# Shaping a minibinder against a bacterial 8-oxo-dGTP diphosphatase

A phenylalanine on a β-strand, surrounded by other nonpolar side chains, marks the site considered here on 8-oxo-dGTP diphosphatase from Paenibacillus.

Target sequence: MSDEPSIPYTLLFIRQGSKLLMLNRDKAPAKGLWNGVGGKLEAGEAPLEGVLREAFEETEIRLAAASFKGIVWWESHGAPAVGMYLFTAELPEDEHYETPRRTEEGLLEWKEIGWVLSDHNLGVGEAIPKYLPAMLNEDCPYIHICRLDRNRMTGYERKKDWMGGGHDQTGAMAQASGGIRNMP

Starting binder sequence: SEEEEIAAALRRAHRELKESEGDPEKHEAAVAEYRAVIRRLERSGGLYAFLAKVLDDMLDVHAQRADR

A model of the two together, with the target as the first chain:
């Protein structure tokens, strides 16, 4: 019997200090772009189990824990929507993990968070800079909606349980949350 | 809206759980309140149901690790 997975993928960003461990993918989807590590959940596998398994398979890092940061939901015109479970993890500052490192999935390299989030960073695409700041700076998980048309982002919405119900200034509230950089 | 109320409740429950560490009675109450919010998320359906499922699993893991 085939399953109908609702959110079949996991995505993990491993942080050490000011850097994230990024994978430049050798294969589609996102060939040549820097992303977190992750993959498809196995049948019956809980998201935490899957994210820890993928981390070890792709990096050989054995993580004791990961922090659940929510869901990113991809909506493309004329295509079924698909989602990914979002996690972060910390590699202790005193643990050495040398990069660049070639793997079967691509090239692993520590990248500065500032670079990952920089404006017009074509190396990570349009979506990561939208949802990653909340993952790094807030404890509560969020639902992120990324809308695409012909491979270009046409919209982004973070379900603003803290802003959408009681406030009219969604942008101001997001800026006031303190992000990864100094407040504007 | 009800979605906005549930989302606000989730933020409060998450904060209370963090703030309850070190106080067994507050912790147990915070866990119970968090589960109540998770049930409301489940009833909301859609993306909130996916979120609720993971939160329920993670809350169970959190409770186990409170023993060290």
């Amino acid at each position: 019997m085939s399953d109908e997975p609702s959110i079949p993928y996991t995505l993990l960003f491993i942080r050490q200090g000011s850097k994230l461990l990024m994978l430049n993918r050798d294969k589609a989807p996102a060939k040549g772009l820097w992303n977190g590590v992750g993959g498809k959940l196995e049948a019956g596998e809980a998201p935490l189990e899957g994210v820890l398994r993928e981390a070890f398979e792709e990096t050989e890092i054995r993580l004791a824990a990961a922090s659940f940061k929510g869901i990113v939901w991809w909506e493309s015109h004329g295509a079924p929507a698909v989602g990914m479970y979002l996690f972060t993890a910390e590699l202790p500052e005193d643990e050495h993990y040398e990069t660049p490192r070639r793997t079967e999935e691509g090239l692993l390299e520590w990248k500065e968070i500032g670079w990952v989030l920089s404006d017009h960073n074509l190396g990570v695409g349009e979506a990561i800079p939208k949802y990653l700041p909340a993952m790094l700076n807030e404890d509560c998980p969020y639902i992120h909606i990324c809308r695409l048309d012909r491979n270009r982002m046409t919209g982004y919405e973070r379900k603003k349980d803290w802003m959408g119900g009681g406030h009219d200034q969604t942008g101001a509230m997001a800026q006031a949350s303190g992000g990864i950089r100094n407040m504007p | 809206s009800e979605e906005e109320e549930i989302a606000a409740a989730l933020r409060r429950a998450h904060r209370e759980l963090k703030e309850s560490e070190g106080d067994p009675e507050k912790h147990e109450a915070a866990v119970a309140e968090y589960r109540a919010v998770i049930r409301r998320l489940e009833r909301s359906g859609g993306l909130y149901a996916f979120l609720a499922k993971v939160l329920d699993d993670m809350l169970d893991v959190h409770a186990q690790r409170a023993d060290r």

That phenylalanine is the target's F68. The 68-residue binder lays helix 3 across it, while helix 1 meets target loops around D139 and D161. All structures and outcomes here are computed, and none has been checked by experiment. Each candidate is made from, and compared with, the running best, initially the starting binder.

## Candidate 1

Four changes, L to N at position 10, F to Y at 50, L to V at 51 and V to Y at 54, are predicted to be severely damaging. Originally, binder F50 rests on target I7, and binder L51 and V54 both meet target F68. The candidate has no reliable placement, so the loss cannot be traced to one change.

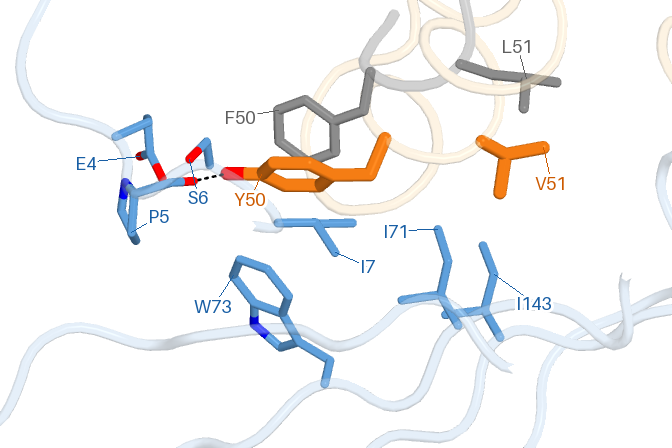
F to Y at 50 and L to V at 51 near target I7, I71 and W73, with old side chains gray, new ones orange and target residues blue. Dashes in these pictures mark polar contacts in a single prediction; a bond that most other predictions lack is treated as absent in the text.

## Candidate 2

Changing H to I at position 14 and K to Y at 18 is strongly disfavored by the calculation. Binder H14 hydrogen-bonds to the backbone of target D139, and binder K18 pairs with its charge. Isoleucine cannot make a side-chain hydrogen bond and tyrosine has no positive charge, which may explain why no convincing complex emerges.

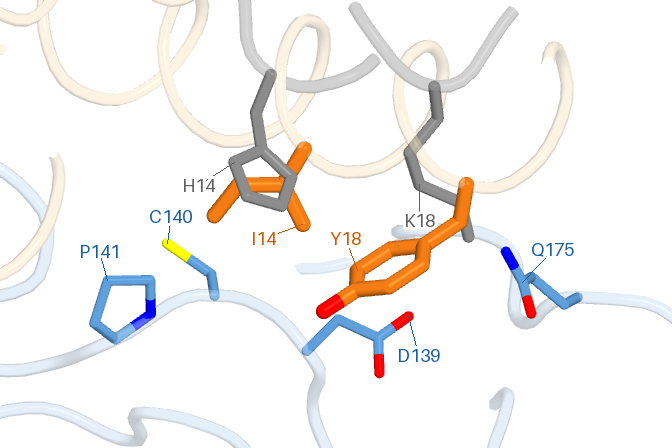
H to I at 14 and K to Y at 18 beside target D139, C140 and P141.

## Candidate 3

V to G at position 54 and D to S at 57 are together predicted to be beneficial. Binder D57 only grazes target A46, whereas S57 lies against target A46, P47 and L48 and hydrogen-bonds to the L48 backbone. Glycine gives up most of the valine's contact with target P47, F68 and Y85, yet binder L47 now reaches target I71 and I145. Smaller side chains plausibly let helix 3 settle closer. Both changes are carried forward.

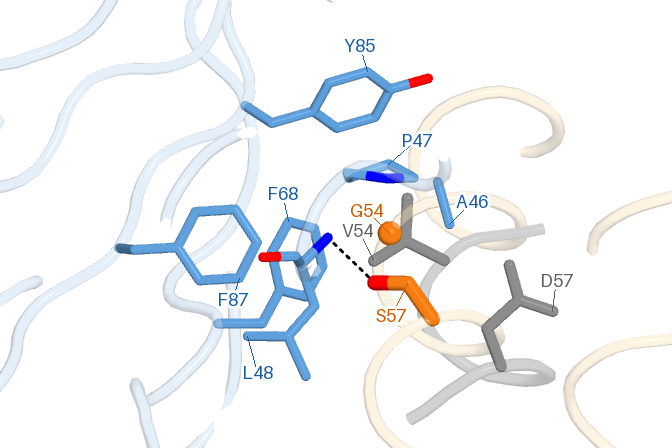
V to G at 54 and D to S at 57 among target A46, P47, L48 and F68.

## Candidate 4

The calculation strongly disfavors K to Q at position 53 with S to G at 57. The binder adopts a different pose: its residue 53 leaves target P47 for Y9 and P29, and its G57 merely brushes target P8, Y9 and K40. Losing the serine may release an anchor, and a second glycine may loosen the helix.

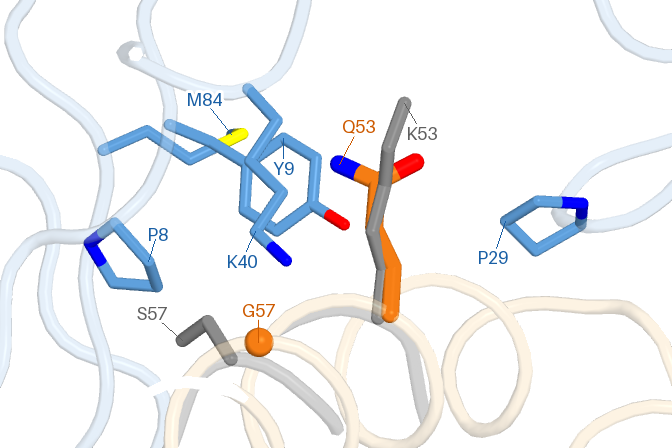
S to G at 57 and K to Q at 53 near target Y9, P29 and K40, with the old binder laid onto the new pose.

## Candidate 5

L to I at position 41 with G to M at 54 is predicted to be very harmful. Binder residue 41 loses target W162. The methionine engages target P47, F68, Y85 and F87, but the pose shifts and binder L47 loses target I71 and I145. A larger side chain can gain local contacts while apparently levering its neighbors away.

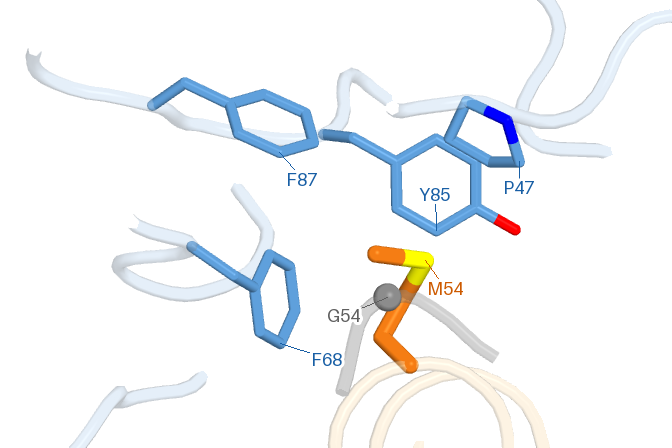
G to M at 54 against target P47, F68, Y85 and F87.

## Candidate 6

Changing L to W at position 55 and S to M at 57 is predicted to be highly deleterious. No dependable pose remains. In the running best, the leucine touches target F68 and the serine bonds to the backbone of target L48. Both replacements are larger and may crowd this surface.

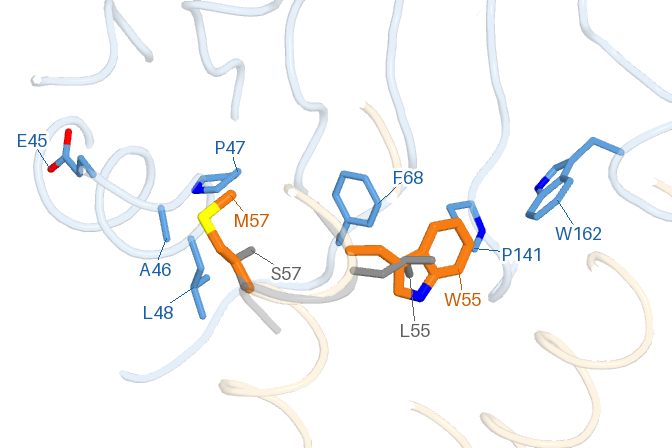
S to M at 57 and L to W at 55, overlaid on the earlier pose near target P47, L48 and F68.

## Candidate 7

L to Y at position 51 and M to R at 58 are heavily disfavored by the calculation. Binder L51 contacts target F68, P141, I143 and W162, while binder M58 covers a patch including target L48, F68 and F87. The candidate cannot be placed with confidence, perhaps because a hydroxyl and a charge are costly to bury there.

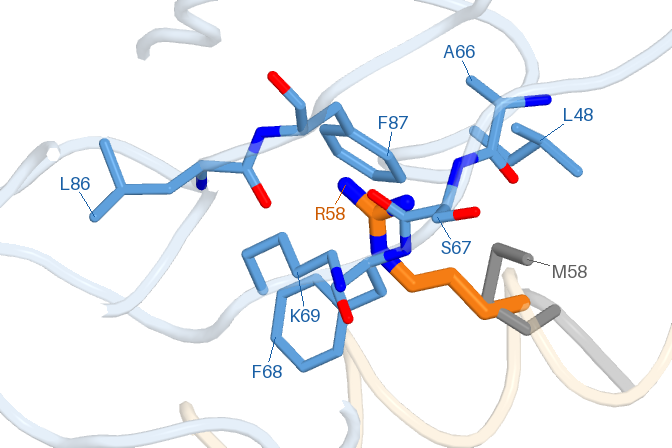
M to R at 58, overlaid on the earlier pose near target L48, F68 and F87.

## Candidate 8

This candidate combines F to L at position 50, K to R at 53, G to Y at 54 and L to F at 55, and is predicted to be severely damaging. The original residues span the target from I7 and W73 to P47 and F68. A ring in place of glycine could obstruct helix 3, but without a credible pose the cause stays uncertain.

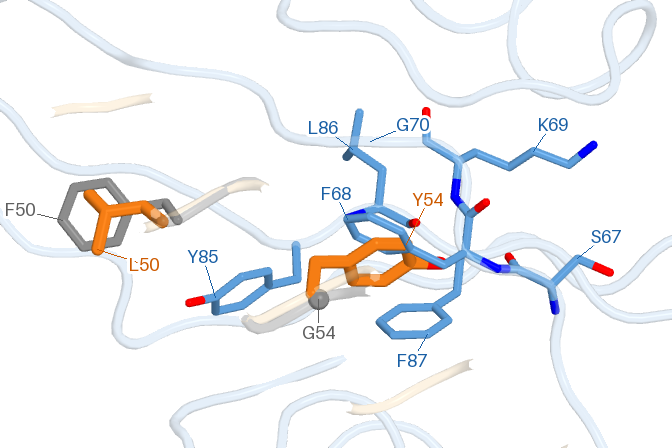
F to L at 50 and G to Y at 54, overlaid on the earlier pose near target F68, Y85 and F87.

## Candidate 9

E to A at position 3, A to P at 7, F to M at 50 and K to M at 53 are predicted to be very harmful. No trustworthy complex results. Proline may distort helix 1 where it meets target W162, and methionine removes the ring that lies on target S6, I7 and W73.

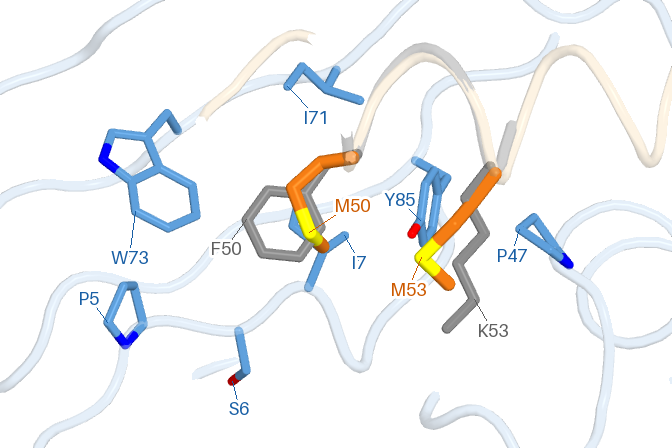
F to M at 50 and K to M at 53, overlaid on the earlier pose near target I7, P47 and W73.

## Candidate 10

The calculation sharply disfavors E to K at position 4 with L to R at 51, and finds no reliable pose. Binder E4 has no lasting target contact, whereas L51 sits among nonpolar target residues, including F68 and I143. Burying arginine's charge is therefore the likelier problem.

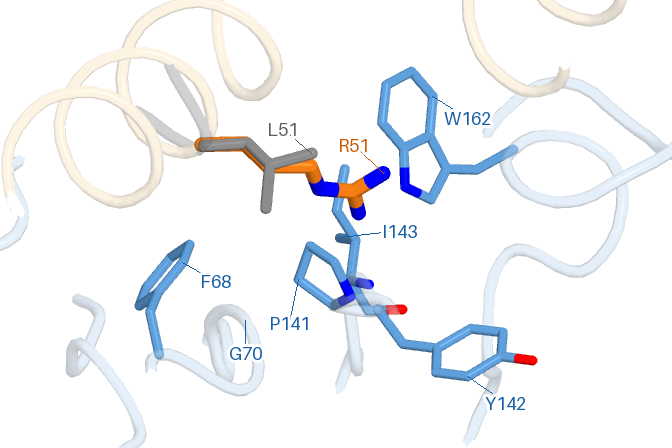
L to R at 51, overlaid on the earlier pose near target F68, P141 and I143.

## Candidate 11

Together, I to Y at position 6, L to A at 10, K to I at 53 and L to M at 55 are predicted to be highly deleterious. Beforehand, binder I6 and L10 touch target W162, while the lysine meets target P47 and the second leucine target F68. The candidate's placement is uncertain, and the contacts do not single out a cause.

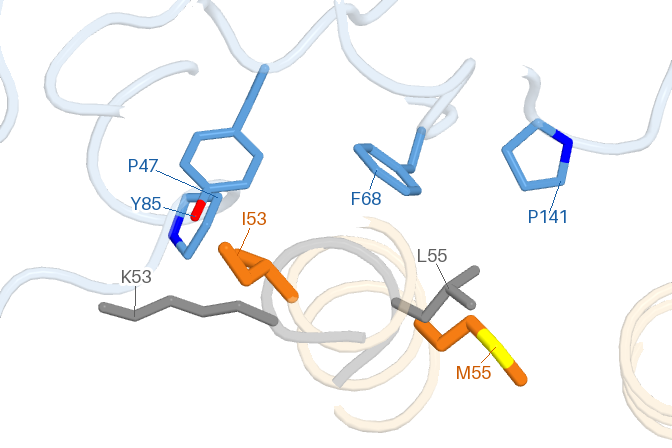
K to I at 53 and L to M at 55, overlaid on the earlier pose near target P47, F68 and P141.

## Candidate 12

E to L at position 4 with G to W at 54 is predicted to be severely damaging. The binder finds no convincing position. Its E4 has no persistent contact to lose, so suspicion falls on tryptophan, which probably cannot fit where glycine faces target P47, F68 and Y85.

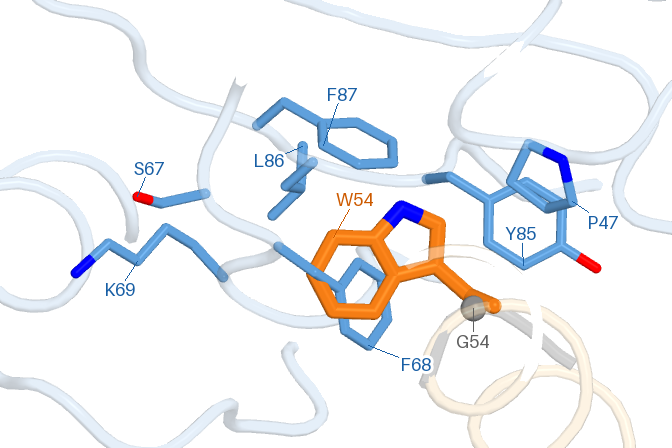
G to W at 54, overlaid on the earlier pose near target P47, F68 and Y85.

## Candidate 13

E to W at position 4, A to M at 7, A to V at 13 and A to K at 36 are predicted to be advantageous. Binder W4 takes up target W162, which binder residues 7, 10 and 41 relinquish, and the methionine meets target K160. In the shifted pose, binder H14 regains its bond to the target D139 backbone, and binder E3 leaves the like charge of target D161 to pair with K159.

Binder V13 and K36 make no sustained target contact, so the gain plausibly comes from the larger side chains at 4 and 7, though neither is tested alone. All four changes enter the running best.

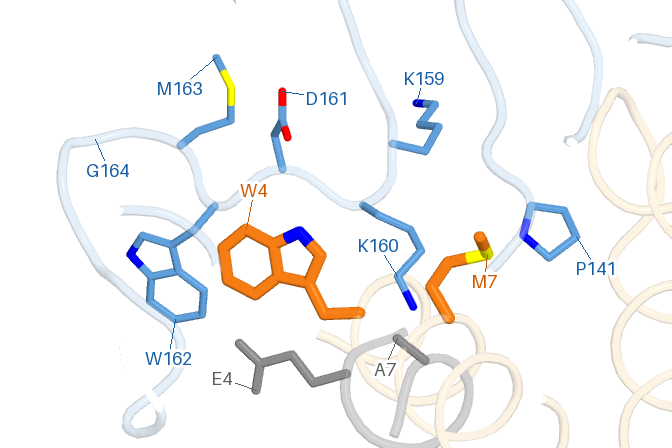
E to W at 4 and A to M at 7 beside target K160, D161 and W162.

## Candidate 14

E to T at position 3, L to V at 47, Y to F at 48 and F to M at 50 are disfavored by the calculation. Threonine forfeits the salt bridge to target K159. The shorter valine keeps target W73 and I143 but misses I71 and I145, and methionine loses target S6 and I7. Binder residue 48 still meets target I143, so the other three changes are likelier causes.

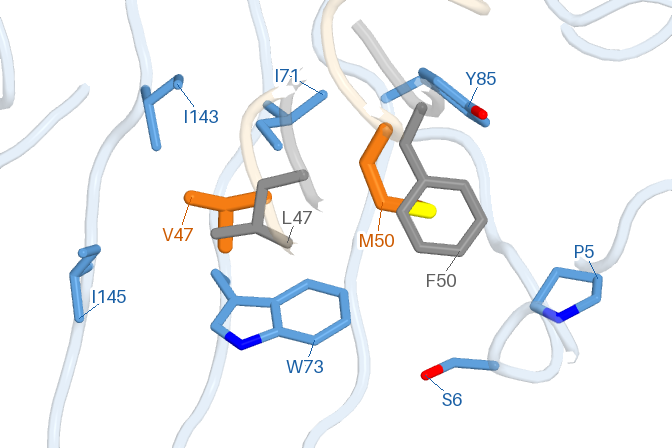
F to M at 50 and L to V at 47 near target I71, W73, I143 and I145.

## Candidate 15

Changing L to V at position 10, R to N at 11, F to Y at 50 and L to A at 51 is predicted to be very harmful. The pose shifts, and the tyrosine gains a hydrogen bond to the backbone of target P5. Alanine, however, only skims target F68, where leucine engages F68, G70 and I143. The new bond seems unable to offset the lost nonpolar contact.

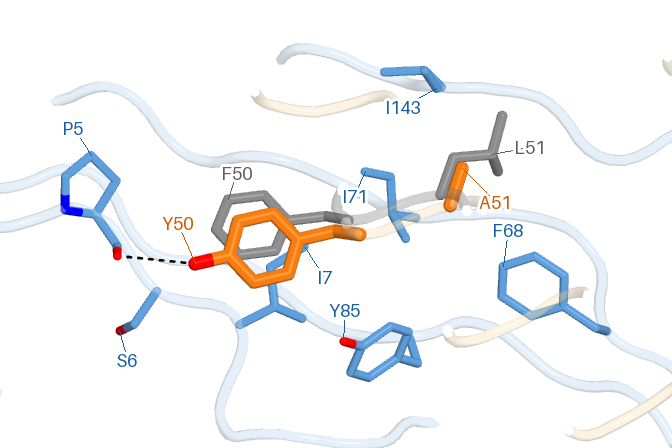
F to Y at 50 and L to A at 51 near target P5, I7, F68 and I143.

## Candidate 16

Changing S to A at position 1, A to R at 8, Y to F at 48 and L to V at 55 is predicted to be helpful. Binder F48 keeps target I143, and binder V55 keeps target F68 and P141. The arginine just brushes target D161, and the alanine has no regular partner. Elsewhere, binder W4 gains target M163 and binder M7 gains target Y142. Trimming helix 3 may let helix 1 settle better, but the contacts offer no clear explanation. All four changes are kept.

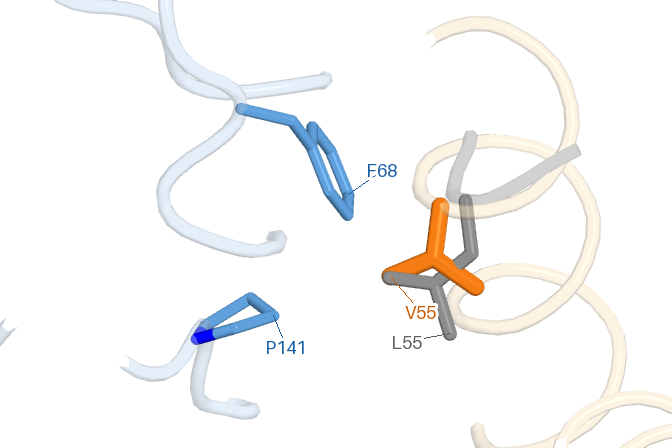
L to V at 55 beside target F68 and P141.

## Candidate 17

W to E at position 4 with F to P at 50 is strongly disfavored by the calculation. Glutamate loses the tryptophan's contacts with target D161, W162 and M163. Proline trades target P5, S6 and I7 for I71 and W73, and may strain helix 3. The pose shifts, and the salt bridge between binder E3 and target K159 breaks.

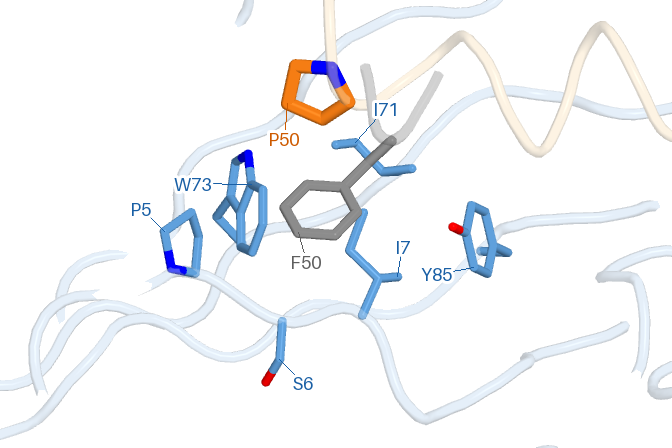
F to P at 50 near target P5, S6, I7, I71 and W73.

## Candidate 18

E to A at position 3, L to R at 10, R to K at 11 and F to R at 50 are predicted to be highly deleterious. No reliable pose is found. Alanine cannot pair with target K159, and arginines replace nonpolar side chains facing target C140 and I7, where charge is probably unwelcome.

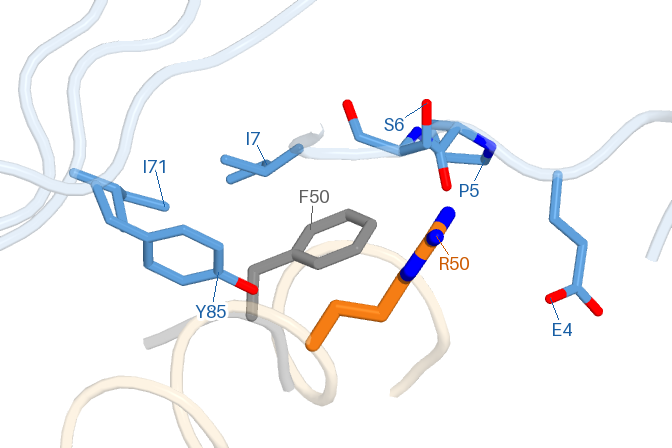
F to R at 50, overlaid on the earlier pose near target P5, S6 and I7.

## The resulting design

Candidate 16 is the overall best, combining its own changes with those of candidates 3 and 13. The calculation strongly favors it over the start and models its interface with confidence.

Final binder sequence: AEEWEIMRALRRVHRELKESEGDPEKHEAAVAEYRKVIRRLERSGGLFAFLAKGVDSMLDVHAQRADR

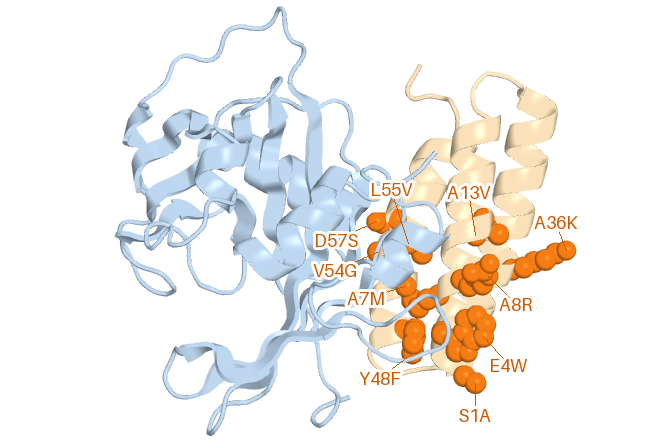
The whole final complex, with the target pale blue, the binder pale orange and side chains that differ from the start as orange spheres.

## What this target wants from a binder

Every candidate alters several residues, so preferences at single positions are inferences.

On binder helix 3, the predictions favor a closely fitted nonpolar face. It offers leucine at 47 to target I71, W73, I143 and I145, an aromatic ring at 48 to target I143, and phenylalanine at 50 to target P5, S6 and I7. Binder L51, V55 and M58 surround target F68. Small residues complete the fit: glycine at 54, and serine at 57 for the hydrogen bond to the target L48 backbone.

On helix 1, the predictions favor mixed chemistry. Binder H14 and K18 supply polar partners for target D139, while binder E3 and R11 pair with target K159 and D161, respectively. Binder L10 meets target C140, and large nonpolar side chains at 4 and 7 cover the target loop from K160 to M163.

The predictions argue against bulk at binder positions 54, 55 and 57, charge on the nonpolar face, proline within the contacting helices, and loss of the partners of target D139. Every candidate that replaces binder F50 or L51 is disfavored by the calculation.